Scientist: What surface of the target does this binder cover?

Colleague: A patch of strands and neighbouring helices on a bacterial ParE-like toxin domain protein, from a type II toxin-antitoxin system. The structures and outcomes are all computed, with each effect drawn from comparing predicted interfaces rather than from measurement.

Scientist: The target sequence is: MKIFQMMRFKNYAKKLPRHFQQVVLDAVEDIMANPDAGELKKGDLAGFRVHKFTMGRQLILMAYKVENDSLVLYQAGPHENFYKNLKRYLKEIGG

The starting 63-residue minibinder is: QNEDYKKEEISIKEMKLEFIKRSLDFLLGQLKEAEESGASSERREEIQKEYDEYKELFDEVKQ

Predicted complex (target, then binder):
């Protein structure tokens, strides 16, 4: 399975404190092991799945799609405003 | 069609290397700041040792 990352995900991962970067890497590996386990979204976010994991004391969400046997990582961040930010991002990139 | 549409193919190995590279860039910045502020040789050696450890890890993962 190929992995693709959108620029928003790449920038999030690059800005994390160094000790949290492995947590994000582990989450990506979990998704690759079971891409269908993430919560399938509907409505404005149809086609997205969301994986949840803990980083420190925070619940973090990761939005992704599976397309043609490829994993596409869109956004990661805390639950607060997560879906609002994702919808804004998708509108900005024309999707 | 700007950079925001662009998706980038990446492997787990490449993600590991990017994370290590960020640590190296951070530590290089710390070394420069320590030099410019006149930090103690002990402080500069601490930063250098950490940099060297990450550099070795980078080389191992890359190979």
């Amino acid at each position: 399975m190929k992995i693709f990352q959108m620029m928003r995900f790449k920038n999030y991962a690059k800005k994390l404190p160094r000790h949290f970067q492995q947590v994000v890497l582990d989450a990506v590996e979990d998704i690759m092991a079971n891409p269908d386990a993430g919560e399938l979204k509907k409505g404005d976010l149809a086609g997205f799945r969301v994986h949840k994991f803990t980083m420190g004391r925070q619940l973090i969400l990761m939005a992704y799609k599976v397309e043609n046997d490829s994993l596409v990582l869109y956004q990661a961040g805390p639950h607060e405003n997560f879906y609002k930010n994702l919808k804004r991002y998708l509108k900005e990139i024309g999707g | 069609q700007n950079e925001d549409y662009k998706k980038e193919e990446i492997s787990i190995k490449e993600m590991k290397l990017e994370f290590i590279k960020r640590s190296l860039d951070f530590l290089l910045g710390q070394l420069k700041e320590a030099e410019e502020s006149g930090a103690s040789s002990e402080r500069r050696e601490e930063i250098q040792k950490e940099y060297d450890e990450y550099k070795e890890l980078f080389d191992e993962v890359k190979q």

Each round alters the template, meaning the best design so far. Binder Leu27, in the first helix, has no steady target contact. Is binding enhanced by Leu27Trp?

Colleague: No, predicted binding is essentially unaltered, so the template stays. The tryptophan only grazes target Arg18, probably too little to matter.

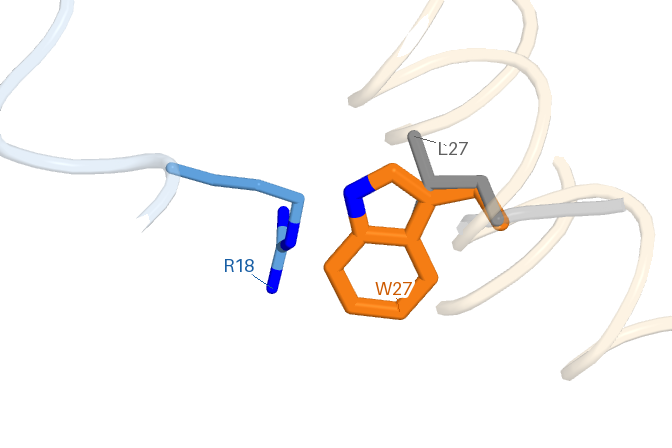
Leu27Trp beside target Arg18, with the old side chain gray, the new one orange and target residues blue. Throughout, dashed lines are the polar contacts of just the one model drawn; a bond that most other predictions lack is treated as absent in the text.

Scientist: Binder loop residue Glu8 hydrogen-bonds to target Gln5, including backbone to backbone, and forms a salt bridge with target Lys10. Binder Phe19, in the first helix, rests against target Ala13 and Gln21. What does Glu8Gly/Phe19Tyr do to complex formation?

Colleague: It is predicted to be disfavoured, and the pair is dropped. No reliable pose emerges, so contacts cannot explain why. Glycine may loosen the loop, but neither change is isolated.

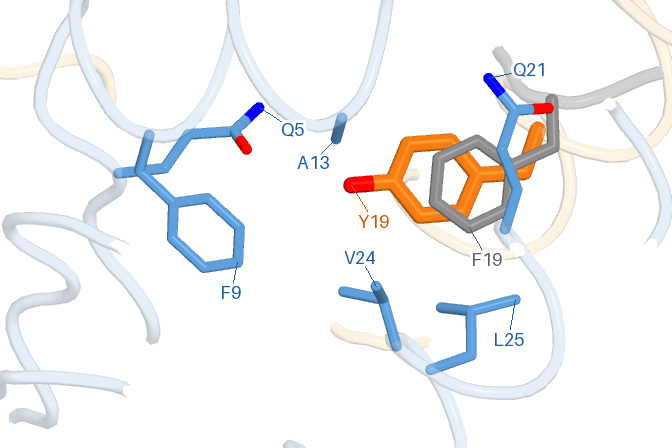
Phe19Tyr among target residues including Ala13, Gln21 and Leu25.

Scientist: Binder Ile12, in the first helix, touches target Ile3, Leu25, Glu29 and Met32. Does Ile12Met/Phe19Tyr leave affinity intact?

Colleague: Predicted affinity actually increases, making this the template. Met12 trades target Met32 for Val28, while Tyr19 lies against target Gln21 and Leu25. Flexible methionine may fit this largely hydrophobic patch better, though either change could be responsible.

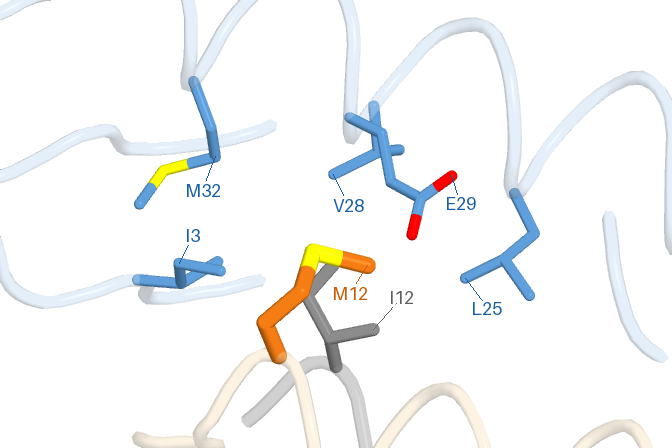
Ile12Met with target Ile3, Leu25, Val28, Glu29 and Met32.

Scientist: In the binder loop, Lys7 lies against target Phe4 and Met6, and Glu8 holds target Gln5 and Lys10. How does Lys7Arg/Glu8Pro look?

Colleague: Unremarkable, with predicted binding unchanged, so neither is kept. Arg7 retains target Phe4. Pro8, lacking a backbone NH and a charge, loses the glutamate's bonds and just brushes target Ile3 and Phe4. New contacts from binder Glu9 to target Lys2 and Ser70 may compensate.

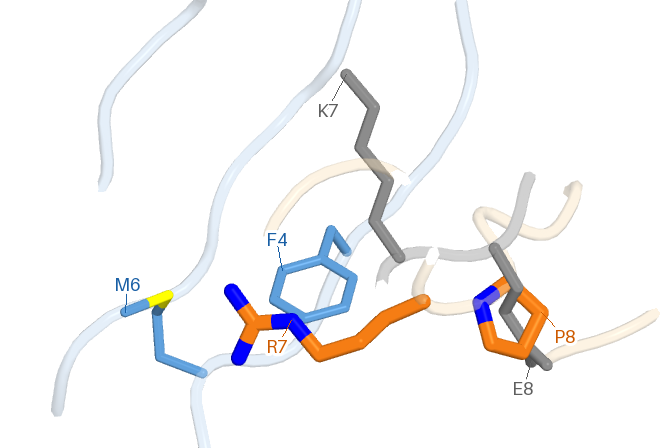
Lys7Arg/Glu8Pro with target Phe4 and Met6.

Scientist: Binder Asn2, in the loop, has no lasting target contact. Does Asn2Glu enhance binding?

Colleague: No, modelled binding is essentially unaltered, and the template stands. The glutamate finds no steady partner either.

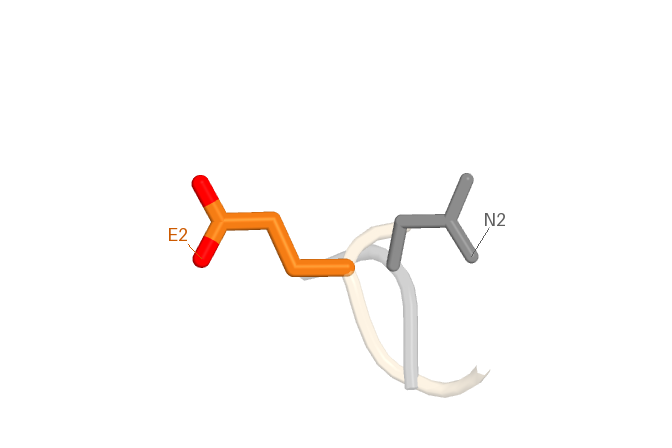
Asn2Glu, with no target residue near enough to draw.

Scientist: Binder Arg22, in the first helix, touches target Lys14 and hydrogen-bonds to target Gln21. Predict the outcome of Asn2Glu/Arg22Ala.

Colleague: Complex formation is predicted to be favoured, and both changes enter the template. Ala22 still touches target Lys14. Binder Glu18 gains contacts with target Gln5 and Lys10 as binder Glu8 loses some. Since Asn2Glu alone does little, alanine probably drives the gain, perhaps by removing a bulky positive side chain beside a lysine.

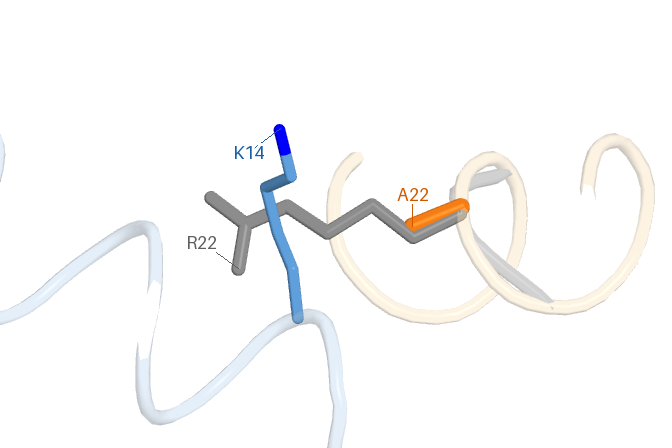
Arg22Ala next to target Lys14.

Scientist: Next along that helix, binder Ser23 only skims target Leu16 and Gln21. Does Ser23Thr leave affinity intact?

Colleague: Computed affinity actually rises, and the change is kept. Thr23 hydrogen-bonds to target Gln21, and binder Ile20 now meets target Arg18. The added methyl may help orient the hydroxyl. Meanwhile, binder Lys16 loses a hydrogen bond to target Gln22 and sits near target Arg18.

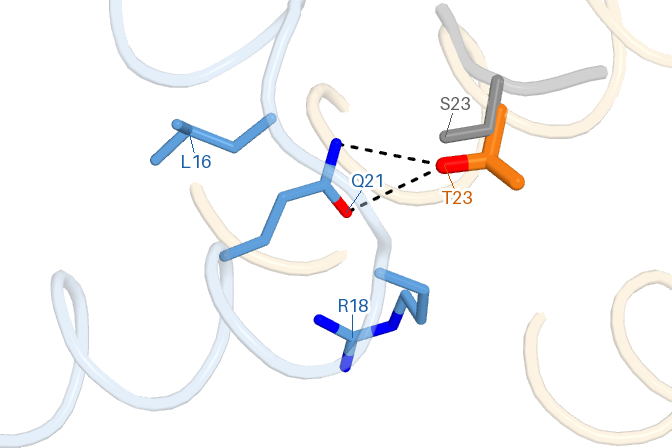
Ser23Thr with target Leu16, Arg18 and Gln21.

Scientist: In the binder loop, Asp4 has a backbone hydrogen bond with target Tyr89, while Glu8 retains its backbone pairing and salt bridge. How does Asp4Glu/Glu8Gln look?

Colleague: Unremarkable: predicted binding is unchanged, as is the template. Glu4 merely grazes target Ile93. Gln8 keeps the backbone pairing and adds a hydrogen bond to target Gln5, possibly offsetting the lost salt bridge.

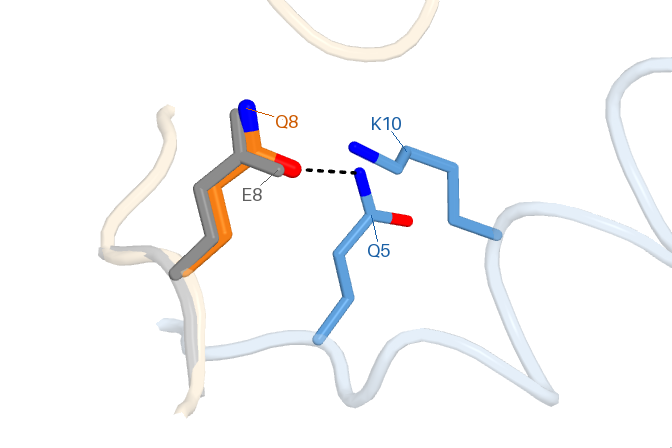
Glu8Gln with target Gln5 and Lys10.

Scientist: Binder Lys16, in the first helix, touches target Leu25 and lies near target Arg18, which binder Leu57 brushes from the second helix. Is binding enhanced by Lys16Thr/Leu57Glu?

Colleague: Yes, it is predicted to be enhanced, and both are carried forward. Thr16 keeps the Leu25 contact, and Glu57 forms a salt bridge with Arg18. Removing a like charge and adding an opposite one should both suit that arginine, but their contributions cannot be separated.

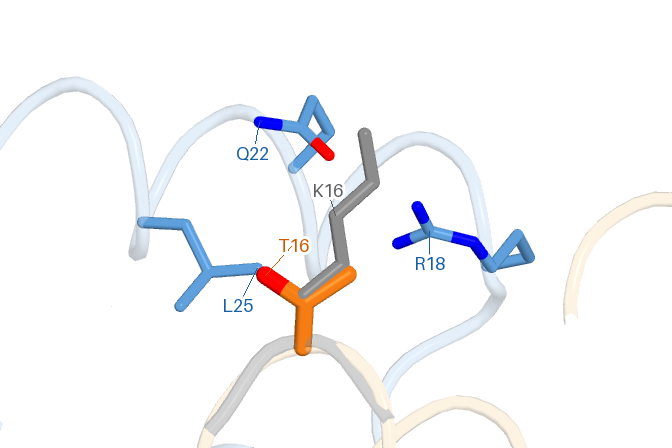
Lys16Thr with target Arg18, Gln22 and Leu25.

Scientist: In the first helix, binder Glu18 bonds to target Gln5 and Lys10. Binder Tyr19 hydrogen-bonds to target Gln5 and nestles among target Ala13, Lys14, Gln21 and Leu25. What is the prediction for Glu18Asp/Tyr19Leu?

Colleague: It is expected to leave complex formation unaffected, and is not adopted. The shorter Asp18 loses steady contact, while Leu19 keeps the packing without the Gln5 bond. That suggests these polar contacts are dispensable.

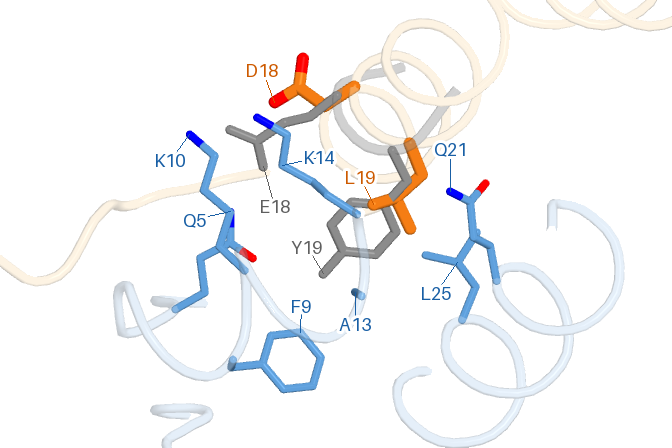
Glu18Asp/Tyr19Leu with target residues including Gln5, Lys10, Ala13 and Gln21.

Scientist: Binder Ile10, in the loop, pairs its backbone with target Ile3 and leans on target Ile3 and Gln5. Does Ile10Val leave affinity intact?

Colleague: Yes, predicted affinity is intact, and the template keeps isoleucine. Valine makes the same contacts, so a smaller branched side chain seems sufficient.

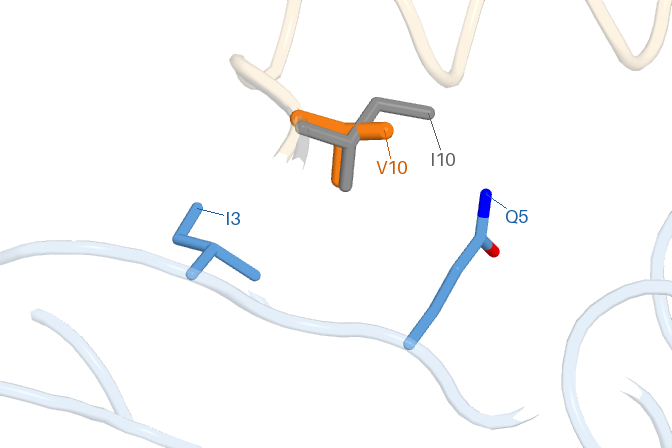
Ile10Val with target Ile3 and Gln5.

Scientist: Binder Tyr5, also in the loop, touches target Ile93. How does Tyr5Arg/Ile10Gly look?

Colleague: Very poor; predicted binding deteriorates sharply, and the pair is discarded. Arg5 still reaches Ile93. Gly10 keeps the backbone bond but loses the packing against target Ile3 and Gln5. That loss and a floppier loop are plausible causes, although the arginine may contribute.

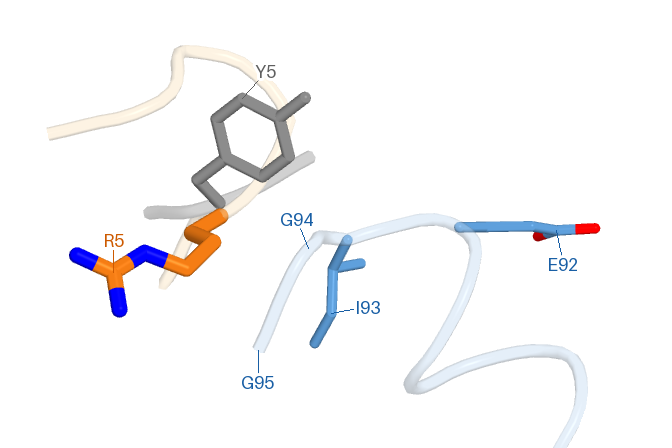
Tyr5Arg with target Glu92, Ile93, Gly94 and Gly95.

Scientist: Binder Ile10 thus remains on the target strand, and Tyr19 between target Ala13 and Leu25. Does Ile10Val/Tyr19Leu enhance binding?

Colleague: No, computed binding is essentially unaltered, and the template stays. Both smaller residues preserve their packing and backbone bonds, which apparently suffices without tyrosine's bond to target Gln5.

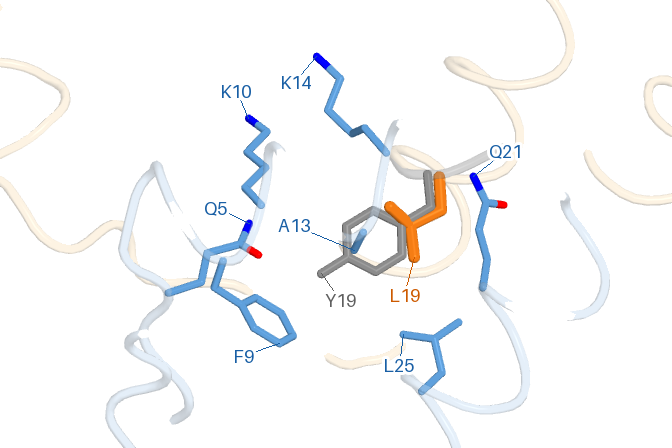
Tyr19Leu with target residues including Ala13, Lys14, Gln21 and Leu25.

Scientist: Binder Glu9, in the loop, rests on target Phe4, and binder Ala22 on target Lys14. Predict the outcome of Glu9Asp/Ala22Ile.

Colleague: Complex formation is predicted to be strongly disfavoured, so neither is kept. Asp9 touches target Lys2 and Phe4. Ile22 still meets target Lys14, but binder Tyr19 no longer does. Isoleucine may crowd that spot, yet these modest shifts hardly explain so large a drop, and aspartate could share the blame.

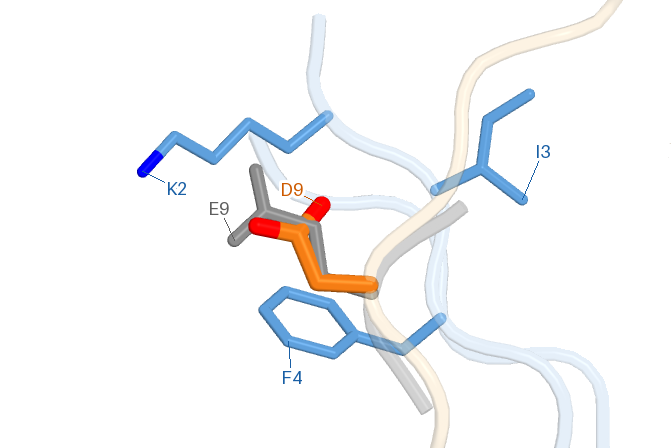
Glu9Asp with target Lys2, Ile3 and Phe4.

Scientist: Binder Asp4 now only skims target Met6, Tyr89 and Ile93. Does Asp4Glu alone leave affinity intact?

Colleague: Yes, modelled affinity is intact, and the template is retained. Glu4 makes a backbone hydrogen bond with target Tyr89, which seems to add little.

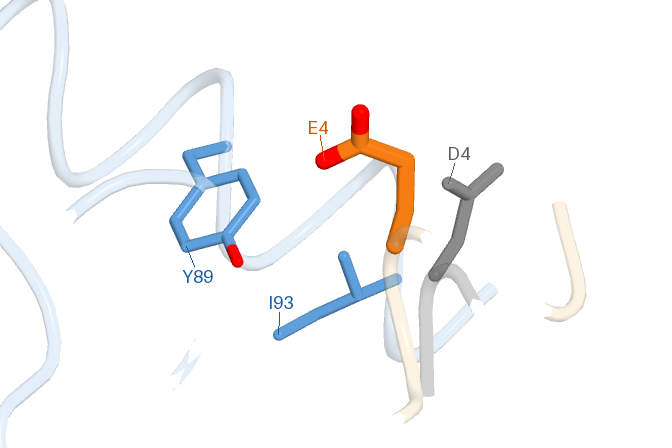
Asp4Glu with target Tyr89 and Ile93.

Scientist: Binder Glu8 still pairs with target Gln5 and bridges to target Lys10. How does Glu8Gln look alone?

Colleague: Unremarkable, with predicted binding unchanged, so it is not kept. Glutamine again preserves the backbone pairing and swaps the salt bridge for more contact with Gln5, apparently an even trade.

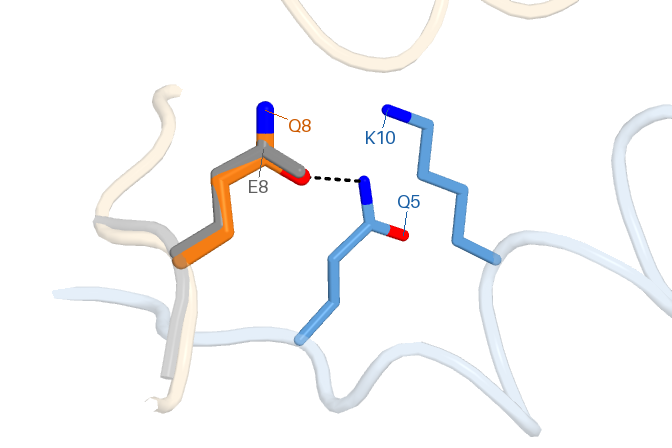
Glu8Gln beside target Gln5 and Lys10.

Scientist: Which design is best overall?

Colleague: The one carrying Asn2Glu/Ile12Met/Lys16Thr/Phe19Tyr/Arg22Ala/Ser23Thr/Leu57Glu. It is predicted to bind far better than the start, with a confidently modelled interface. Its sequence is: QEEDYKKEEISMKEMTLEYIKATLDFLLGQLKEAEESGASSERREEIQKEYDEYKEEFDEVKQ

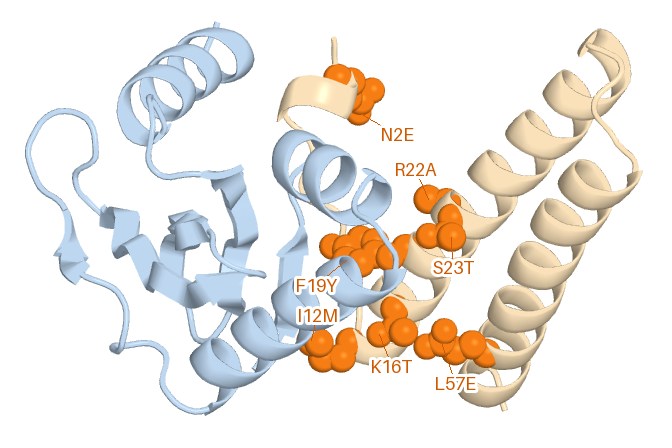
The final complex, with the target pale blue, the binder pale orange and side chains that differ from the start as orange spheres.

Scientist: So what does this target want from a binder?

Colleague: The predictions favour a loop running along target Ile3 to Gln5, with isoleucine or valine at binder position 10. They favour hydrophobic cover around target Leu25, supplied by binder Met12, Met15 and either tyrosine or leucine at 19. Small alanine suits binder position 22 beside target Lys14, and threonine at 23 offers target Gln21 a hydrogen bond. Around target Arg18, they prefer neutral threonine at binder position 16 together with glutamate at 57.

Binder positions 2, 4 and 27 seem indifferent to the changes tried, and the salt bridges to target Lys10 each look dispensable. The predictions argue against positive charges near target Lys14 and Arg18. Glycine at binder position 8 or 10 and bulk at 22 also look risky, as do Tyr5Arg and Glu9Asp, though all those warnings come from paired changes.